A tyrosine on one helix of the target, with a phenylalanine one turn away and acidic residues just beyond, marks the site where this nanobody is modelled. The target is an unannotated protein from Verrucomicrobiota.

Target sequence: MSYSLVFTRLEIPADDELALRWVKNKFQAHYDDERAPHSIFQRLHDALVDRFPCLSTLPEHERDDAVWVDGPLINNFSHDLAIVAFHFTRVEDVMPFVVETALKVGCTVFDLQGMNVYRPKHDSRN

Starting nanobody: QVQLQESGGGLVQPGGSLRLSCTASESIDSFQLVGWYRQISGKERELVARIRITTGSTDYSDSVKGRFTITRDNTKNTVYLQMNSLKRGDTAVYYCNAVLFRDNSVQHIWGQGTQVTVSS

Computed backbone of the complex, before any changes:
């Protein structure tokens, strides 16, 4: 079982319920998008794997410590959206870092399983 | 609960061919992506090939382009990986993966993995 978070660089509805519905309508376009990730998502990716590395950067005996359910993580990043999924047993130590990191680079975070929207503290016109 | 059943792995000589199958327990029409990943000993699980169910477009890793082909048969709820011109470096456990949105979550469904060993 995994826990997933969705990130966007796009403007979203100000109302959280509308924003959650909005992002659900974006999944097909996200998976169909063949463009390279936007630079904001490349920065997000690099920060995430710096803290929680992909399996290939760990010593052989530490591979069971991987947090991400698939890899390379960048393969789930498109131009307008990014998605990560991590092991459900790791929510308490992984999720706070992931949310904080995404907000720092200016991404909105959707937690559909928890019905939460986290918005960056940038200019309100973002 | 969605299950993926893999088959077709085994021992093969360099230059040989294998065809992997991944059959889903329900219609694949509801999935976003189906793909094959592999884990070479000592490496991160990596994408080998994937197909976008809506468009039919495919992605391949550079290391398998021109040698491997992913196809789908929606009538059998099955995705195939045809592996030709196999090399020793293709030795890995191969996993089928499906991505779908259900119950307010993006879900990754994994098969159990099937061993492919390329050895002379």

All structures and changes in binding here are computed, and none is measured in the lab. Numbering is sequential along each chain, not by an antibody scheme. That tyrosine, target Y31, initially meets all three of the binder's CDR loops.

## Candidate 1: V106L

In CDR3, V106 rests on target F27 and I83, and its backbone hydrogen-bonds to target S4. Leucine reduces predicted binding. No reliable pose emerges, but the longer side chain may not fit this hydrophobic spot.

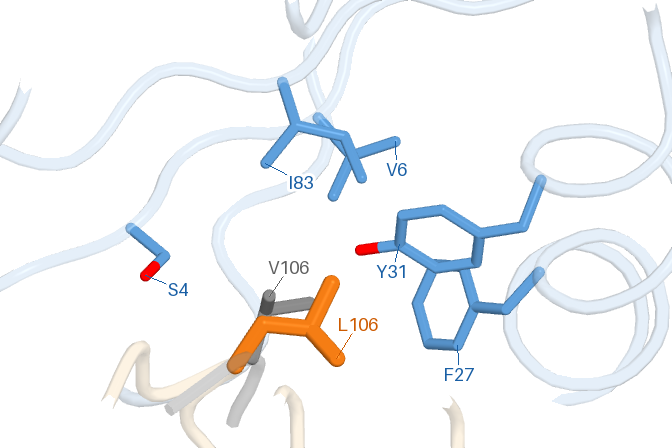
V106L near target S4, F27 and I83, with the old side chain gray, the new one orange and target residues blue. These views use one predicted model apiece and draw its polar contacts as dashes; a bond that most other predictions lack is treated as absent in the text.

## Candidate 2: Q32F, F101Y, H108Y

Q32 in CDR1 touches target Y31. In CDR3, F101 meets target K24, F27 and L112, and H108 meets target V69 and D70. The modelled interaction gets stronger, and this becomes the parent.

F32 spans target F27, Q28 and Y31, and Y108 adds target N76 and A85, while Y101 loses L112. Broader aromatic packing probably helps, though no swap can be credited alone.

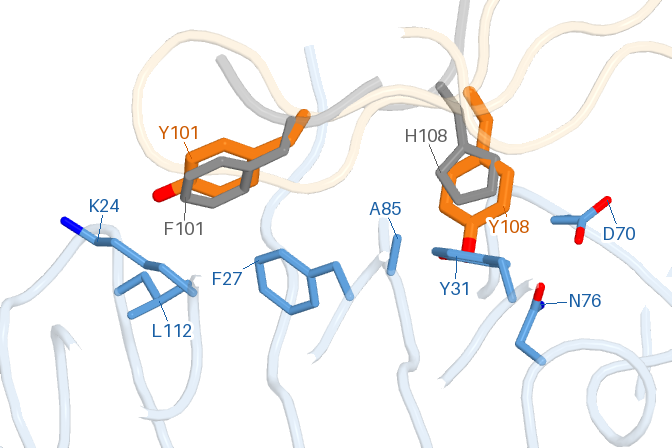
H108Y and F101Y among target K24, F27, D70, N76 and A85.

## Candidate 3: F32V, D103Y

F32 lies against the target helix, while D103 in CDR3 has no steady partner. The pair is predicted to be very harmful. The binder cannot be placed confidently, perhaps because valine covers too little of the helix, although Y103 could also interfere.

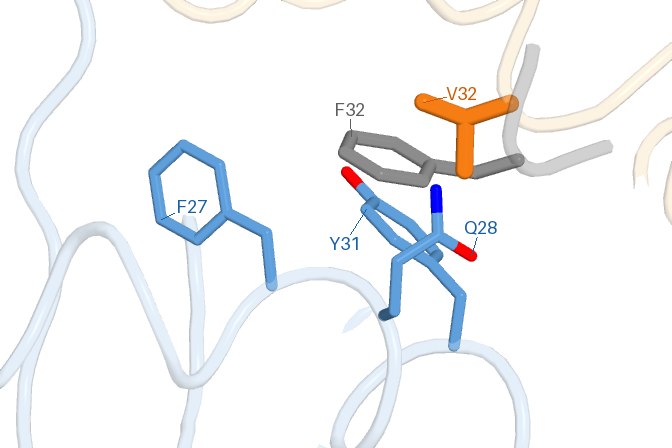
F32V beside target F27, Q28 and Y31.

## Candidate 4: V99R

V99 in CDR3 contacts only target Y31. With arginine, predicted binding improves greatly, giving a new parent. R99 keeps that contact and adds a salt bridge to target D70 and a hydrogen bond to target N76. Its long stem likely preserves the packing while carrying a positive charge to polar partners beyond valine's reach.

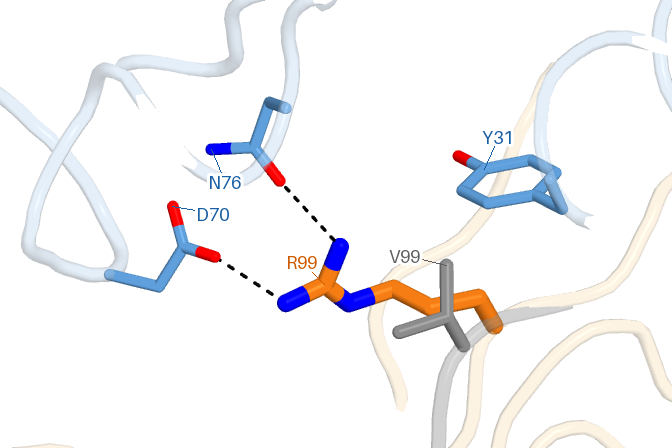
V99R with target Y31, D70 and N76.

## Candidate 5: F32M, R50Y, R52K

F32 covers the helix. In CDR2, R50 and R52 hydrogen-bond to the target backbone at N75 and Y31 respectively, and R52 also touches target E34. The modelled interaction gets much weaker. Without a dependable pose, loss of the ring or of the arginines' bonds is only a possible cause.

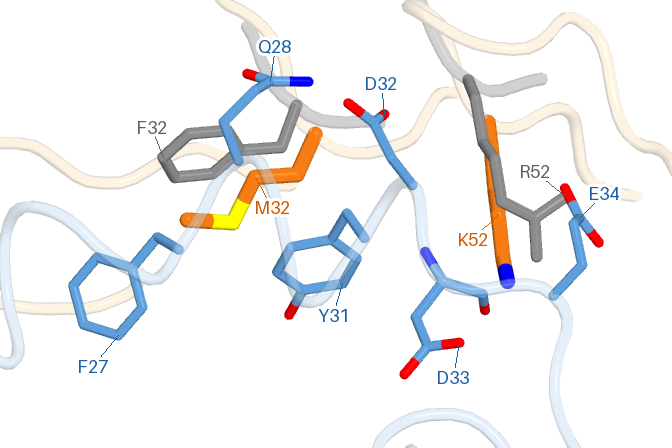
R52K and F32M near target F27, Y31 and E34.

## Candidate 6: F32Y, R52Y

The parent's F32 and R52 both engage target Y31, one by packing and one by a hydrogen bond. Two tyrosines sharply reduce predicted binding. Y32 keeps the same partners, but Y52 loses the backbone bond and target E34, and binder R99 slips off Y31. A neutral ring seems a poor substitute for arginine beside an acidic loop, though Y32 may share the blame.

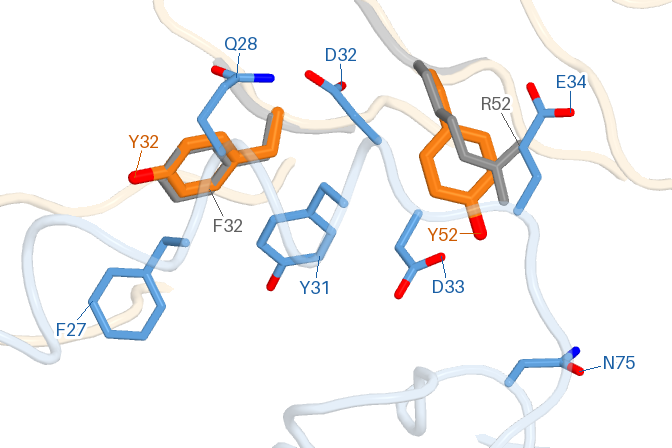
F32Y and R52Y around target F27, Q28, Y31 and E34.

## Candidate 7: R50L, T55D, S57A

In CDR2, R50 bonds to target N75, T55 leans on target D32, and S57 bonds to target E34. Together the swaps are predicted to be highly harmful, and no trustworthy pose results. Leucine and alanine cannot make side-chain hydrogen bonds, and aspartate may be repelled by the acidic loop.

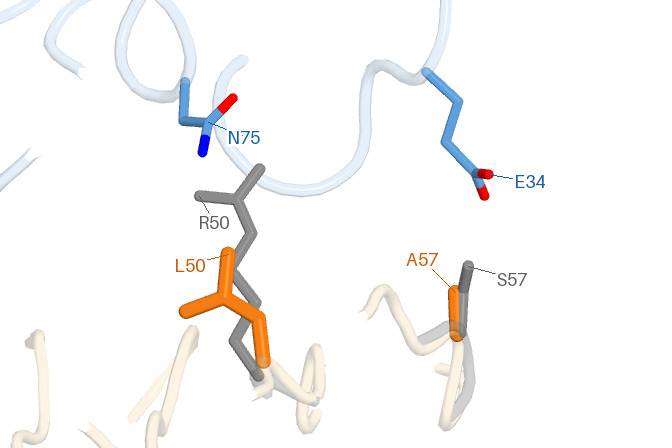
R50L and S57A laid onto the parent's pose, near target N75 and E34.

## Candidate 8: L33V

L33 in CDR1 sits against target Y31. Shortening it makes the modelled interaction far weaker. Valine still reaches Y31, but binder R50 loses its bond to target N75, which may reflect a shift in how the binder sits.

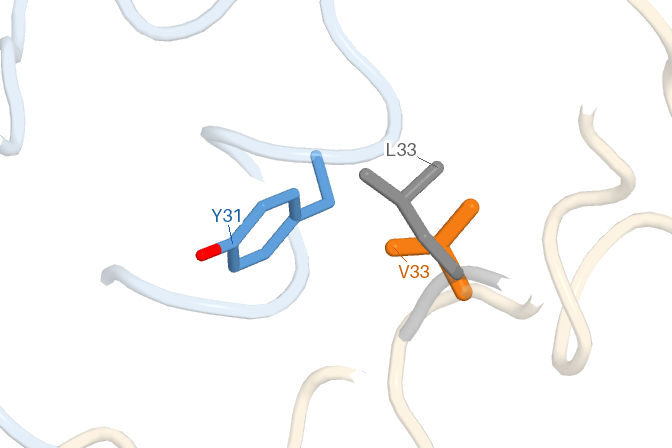
L33V next to target Y31.

## Candidate 9: F32Y, T55N

F32 packs along the helix, and T55 contacts target D32. Predicted binding falls steeply. Y32 retains its neighbours, but N55 has no steady contact and binder L33 leaves target Y31. Either the added hydroxyl or the lost threonine packing could be responsible.

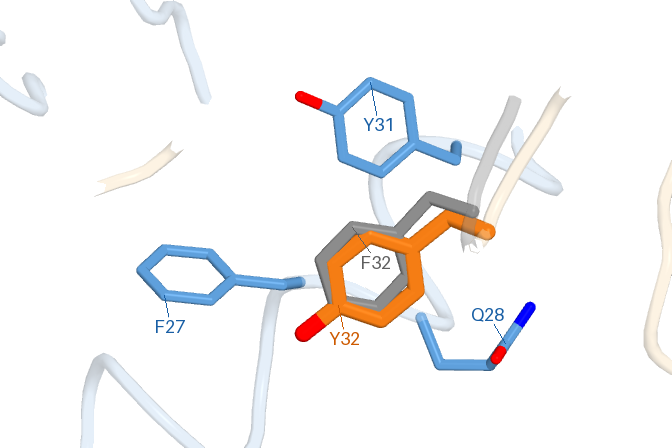
F32Y against target F27, Q28 and Y31.

## Candidate 10: F32L, T54Y, N104Q

Besides F32 on the helix, this replaces two hydrogen-bonding residues: T54, paired with target Q28, and N104, paired with the backbone of target L112. The modelled interaction weakens greatly. L32 still meets the helix, but Y54 merely rests on Q28 and Q104 only grazes the target. Losing both bonds plausibly contributes.

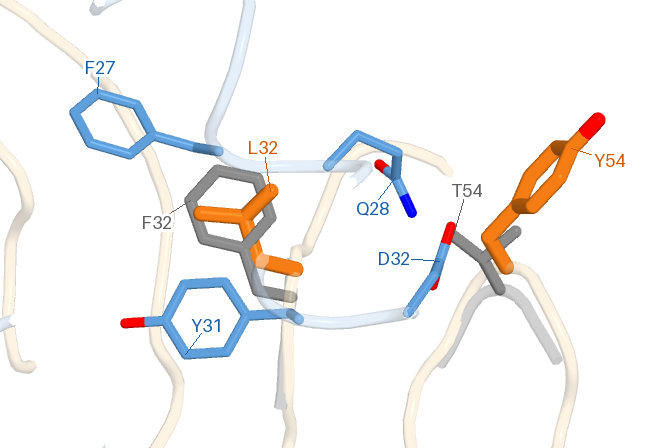
F32L and T54Y with target F27, Q28, Y31 and D32.

## Candidate 11: L33I, R52K

L33 touches target Y31, while R52 bonds to its backbone and contacts target E34. These conservative swaps are predicted to be harmful. I33 keeps its contact, and K52 even adds a salt bridge to E34 and a bond to the backbone of target D33. Binder R99 loses Y31, which may matter, but the contacts do not clearly explain the result.

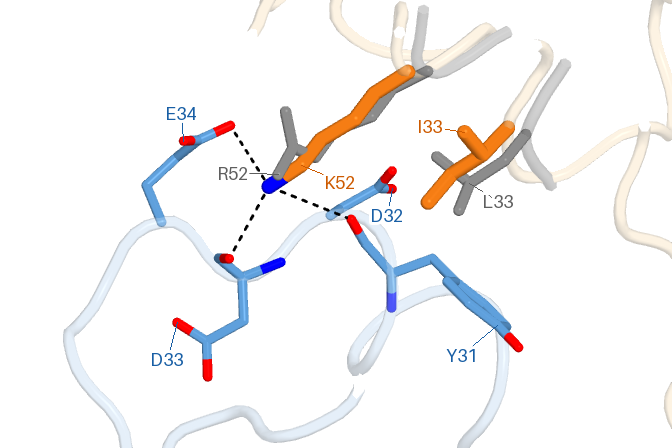
R52K and L33I beside target Y31, D33 and E34.

## Candidate 12: S57A

S57 hydrogen-bonds to target E34. Removing its hydroxyl reduces predicted binding. Alanine hardly reaches E34, and binder R52 loses that contact too, suggesting that serine helps hold the glutamate against CDR2.

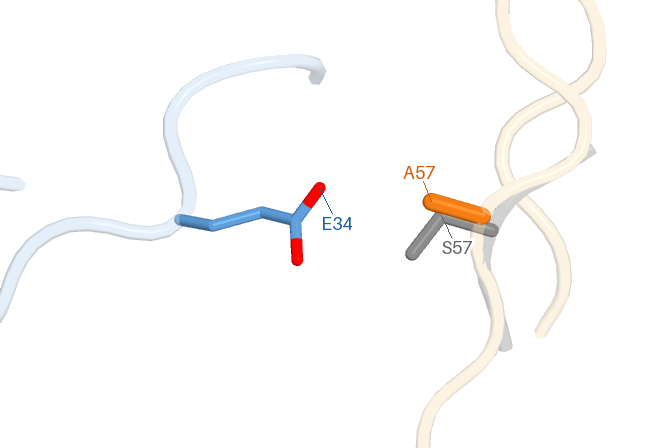
S57A beside target E34.

## Candidate 13: F32L, L33G, R52K

All three parent residues contact target Y31. The modelled interaction becomes far weaker, and the pose is uncertain. Removing a ring and a whole side chain probably strips too much packing from around the tyrosine.

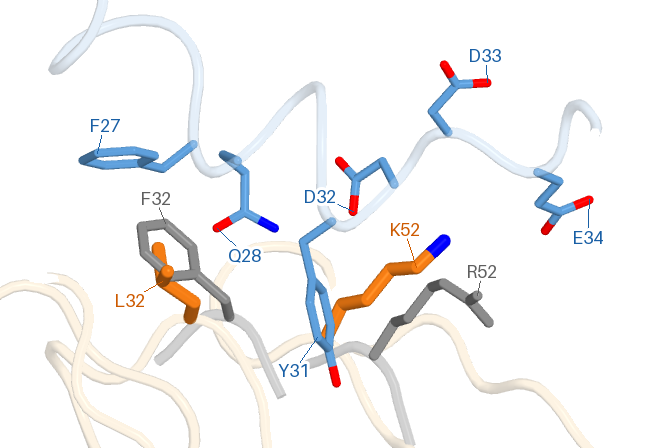
R52K and F32L near target F27, Y31 and E34.

## Candidate 14: L33V, I53T

L33 lies on target Y31, whereas I53 in CDR2 makes no lasting target contact. Predicted binding is greatly improved, and both swaps carry forward.

V33 stays on Y31, and T53 still has no steady partner. Framework K43 gains target L55 and S56, and framework E44 gains target C54, while N104 loses its bond to target L112. Since L33V alone is predicted to be very harmful, I53T makes the difference in this pairing, perhaps by adjusting how the loops sit.

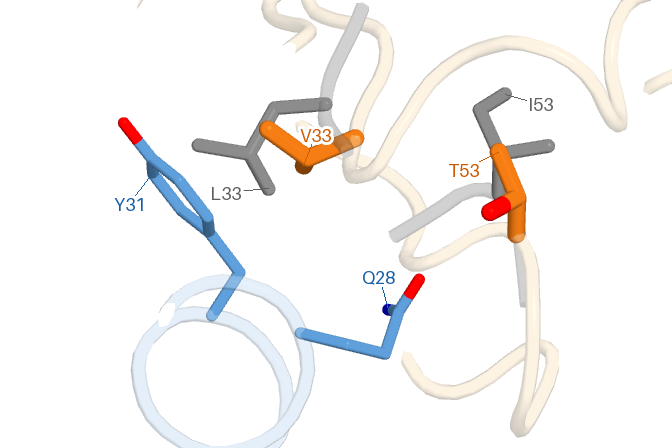
L33V and I53T with target Q28 and Y31.

## Candidate 15: T54E, R99I

T54 bonds to target Q28, and R99 engages target Y31, D70 and N76. Replacing both reduces predicted binding severely. E54 and I99 still touch Q28 and Y31 respectively, but their polar bonds are gone, a likely cause. Framework R45 also ends up near the like charge of target R63.

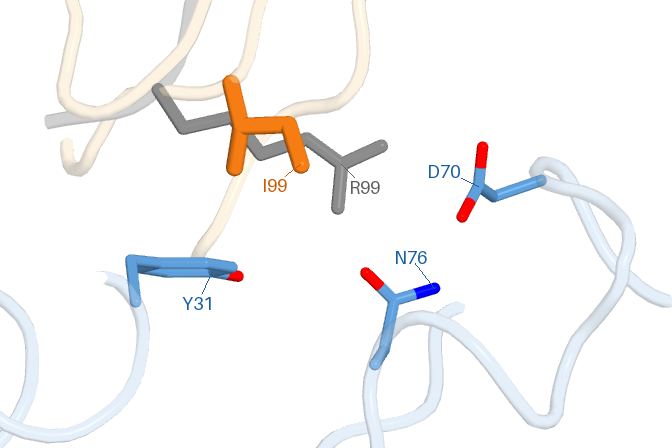
R99I with target Y31, D70 and N76.

## What the target wants

The best design is candidate 14, which carries Q32F, L33V, I53T, V99R, F101Y and H108Y. Its interface is confidently modelled, and its predicted binding is far stronger than the starting nanobody's.

Final sequence: QVQLQESGGGLVQPGGSLRLSCTASESIDSFFVVGWYRQISGKERELVARIRTTTGSTDYSDSVKGRFTITRDNTKNTVYLQMNSLKRGDTAVYYCNARLYRDNSVQYIWGQGTQVTVSS

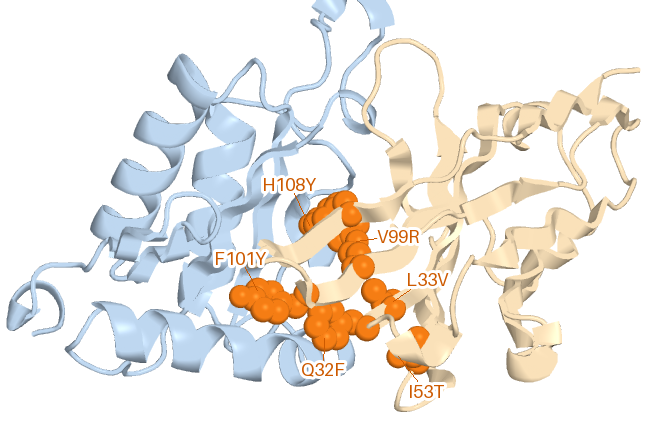
The final complex, with the target pale blue, the binder pale orange and side chains that differ from the start as orange spheres.

The predictions favor a binder that packs around target Y31 and bonds to the polar residues nearby. The clearest evidence supports arginine at binder position 99, reaching target D70 and N76, serine at 57 for target E34, and valine over leucine at 106. Phenylalanine at 32 and tyrosines at 101 and 108 are favored as a group. Every candidate replacing F32, R50, R52, T54 or T55 fares worse, although each includes other swaps. The framework around binder positions 43 to 47 extends the interface to target L55, S56 and G71.

The predictions argue against removing hydrogen-bonding side chains from CDR2, putting a small hydrophobic residue at 99, or using valine at 33 without threonine at 53.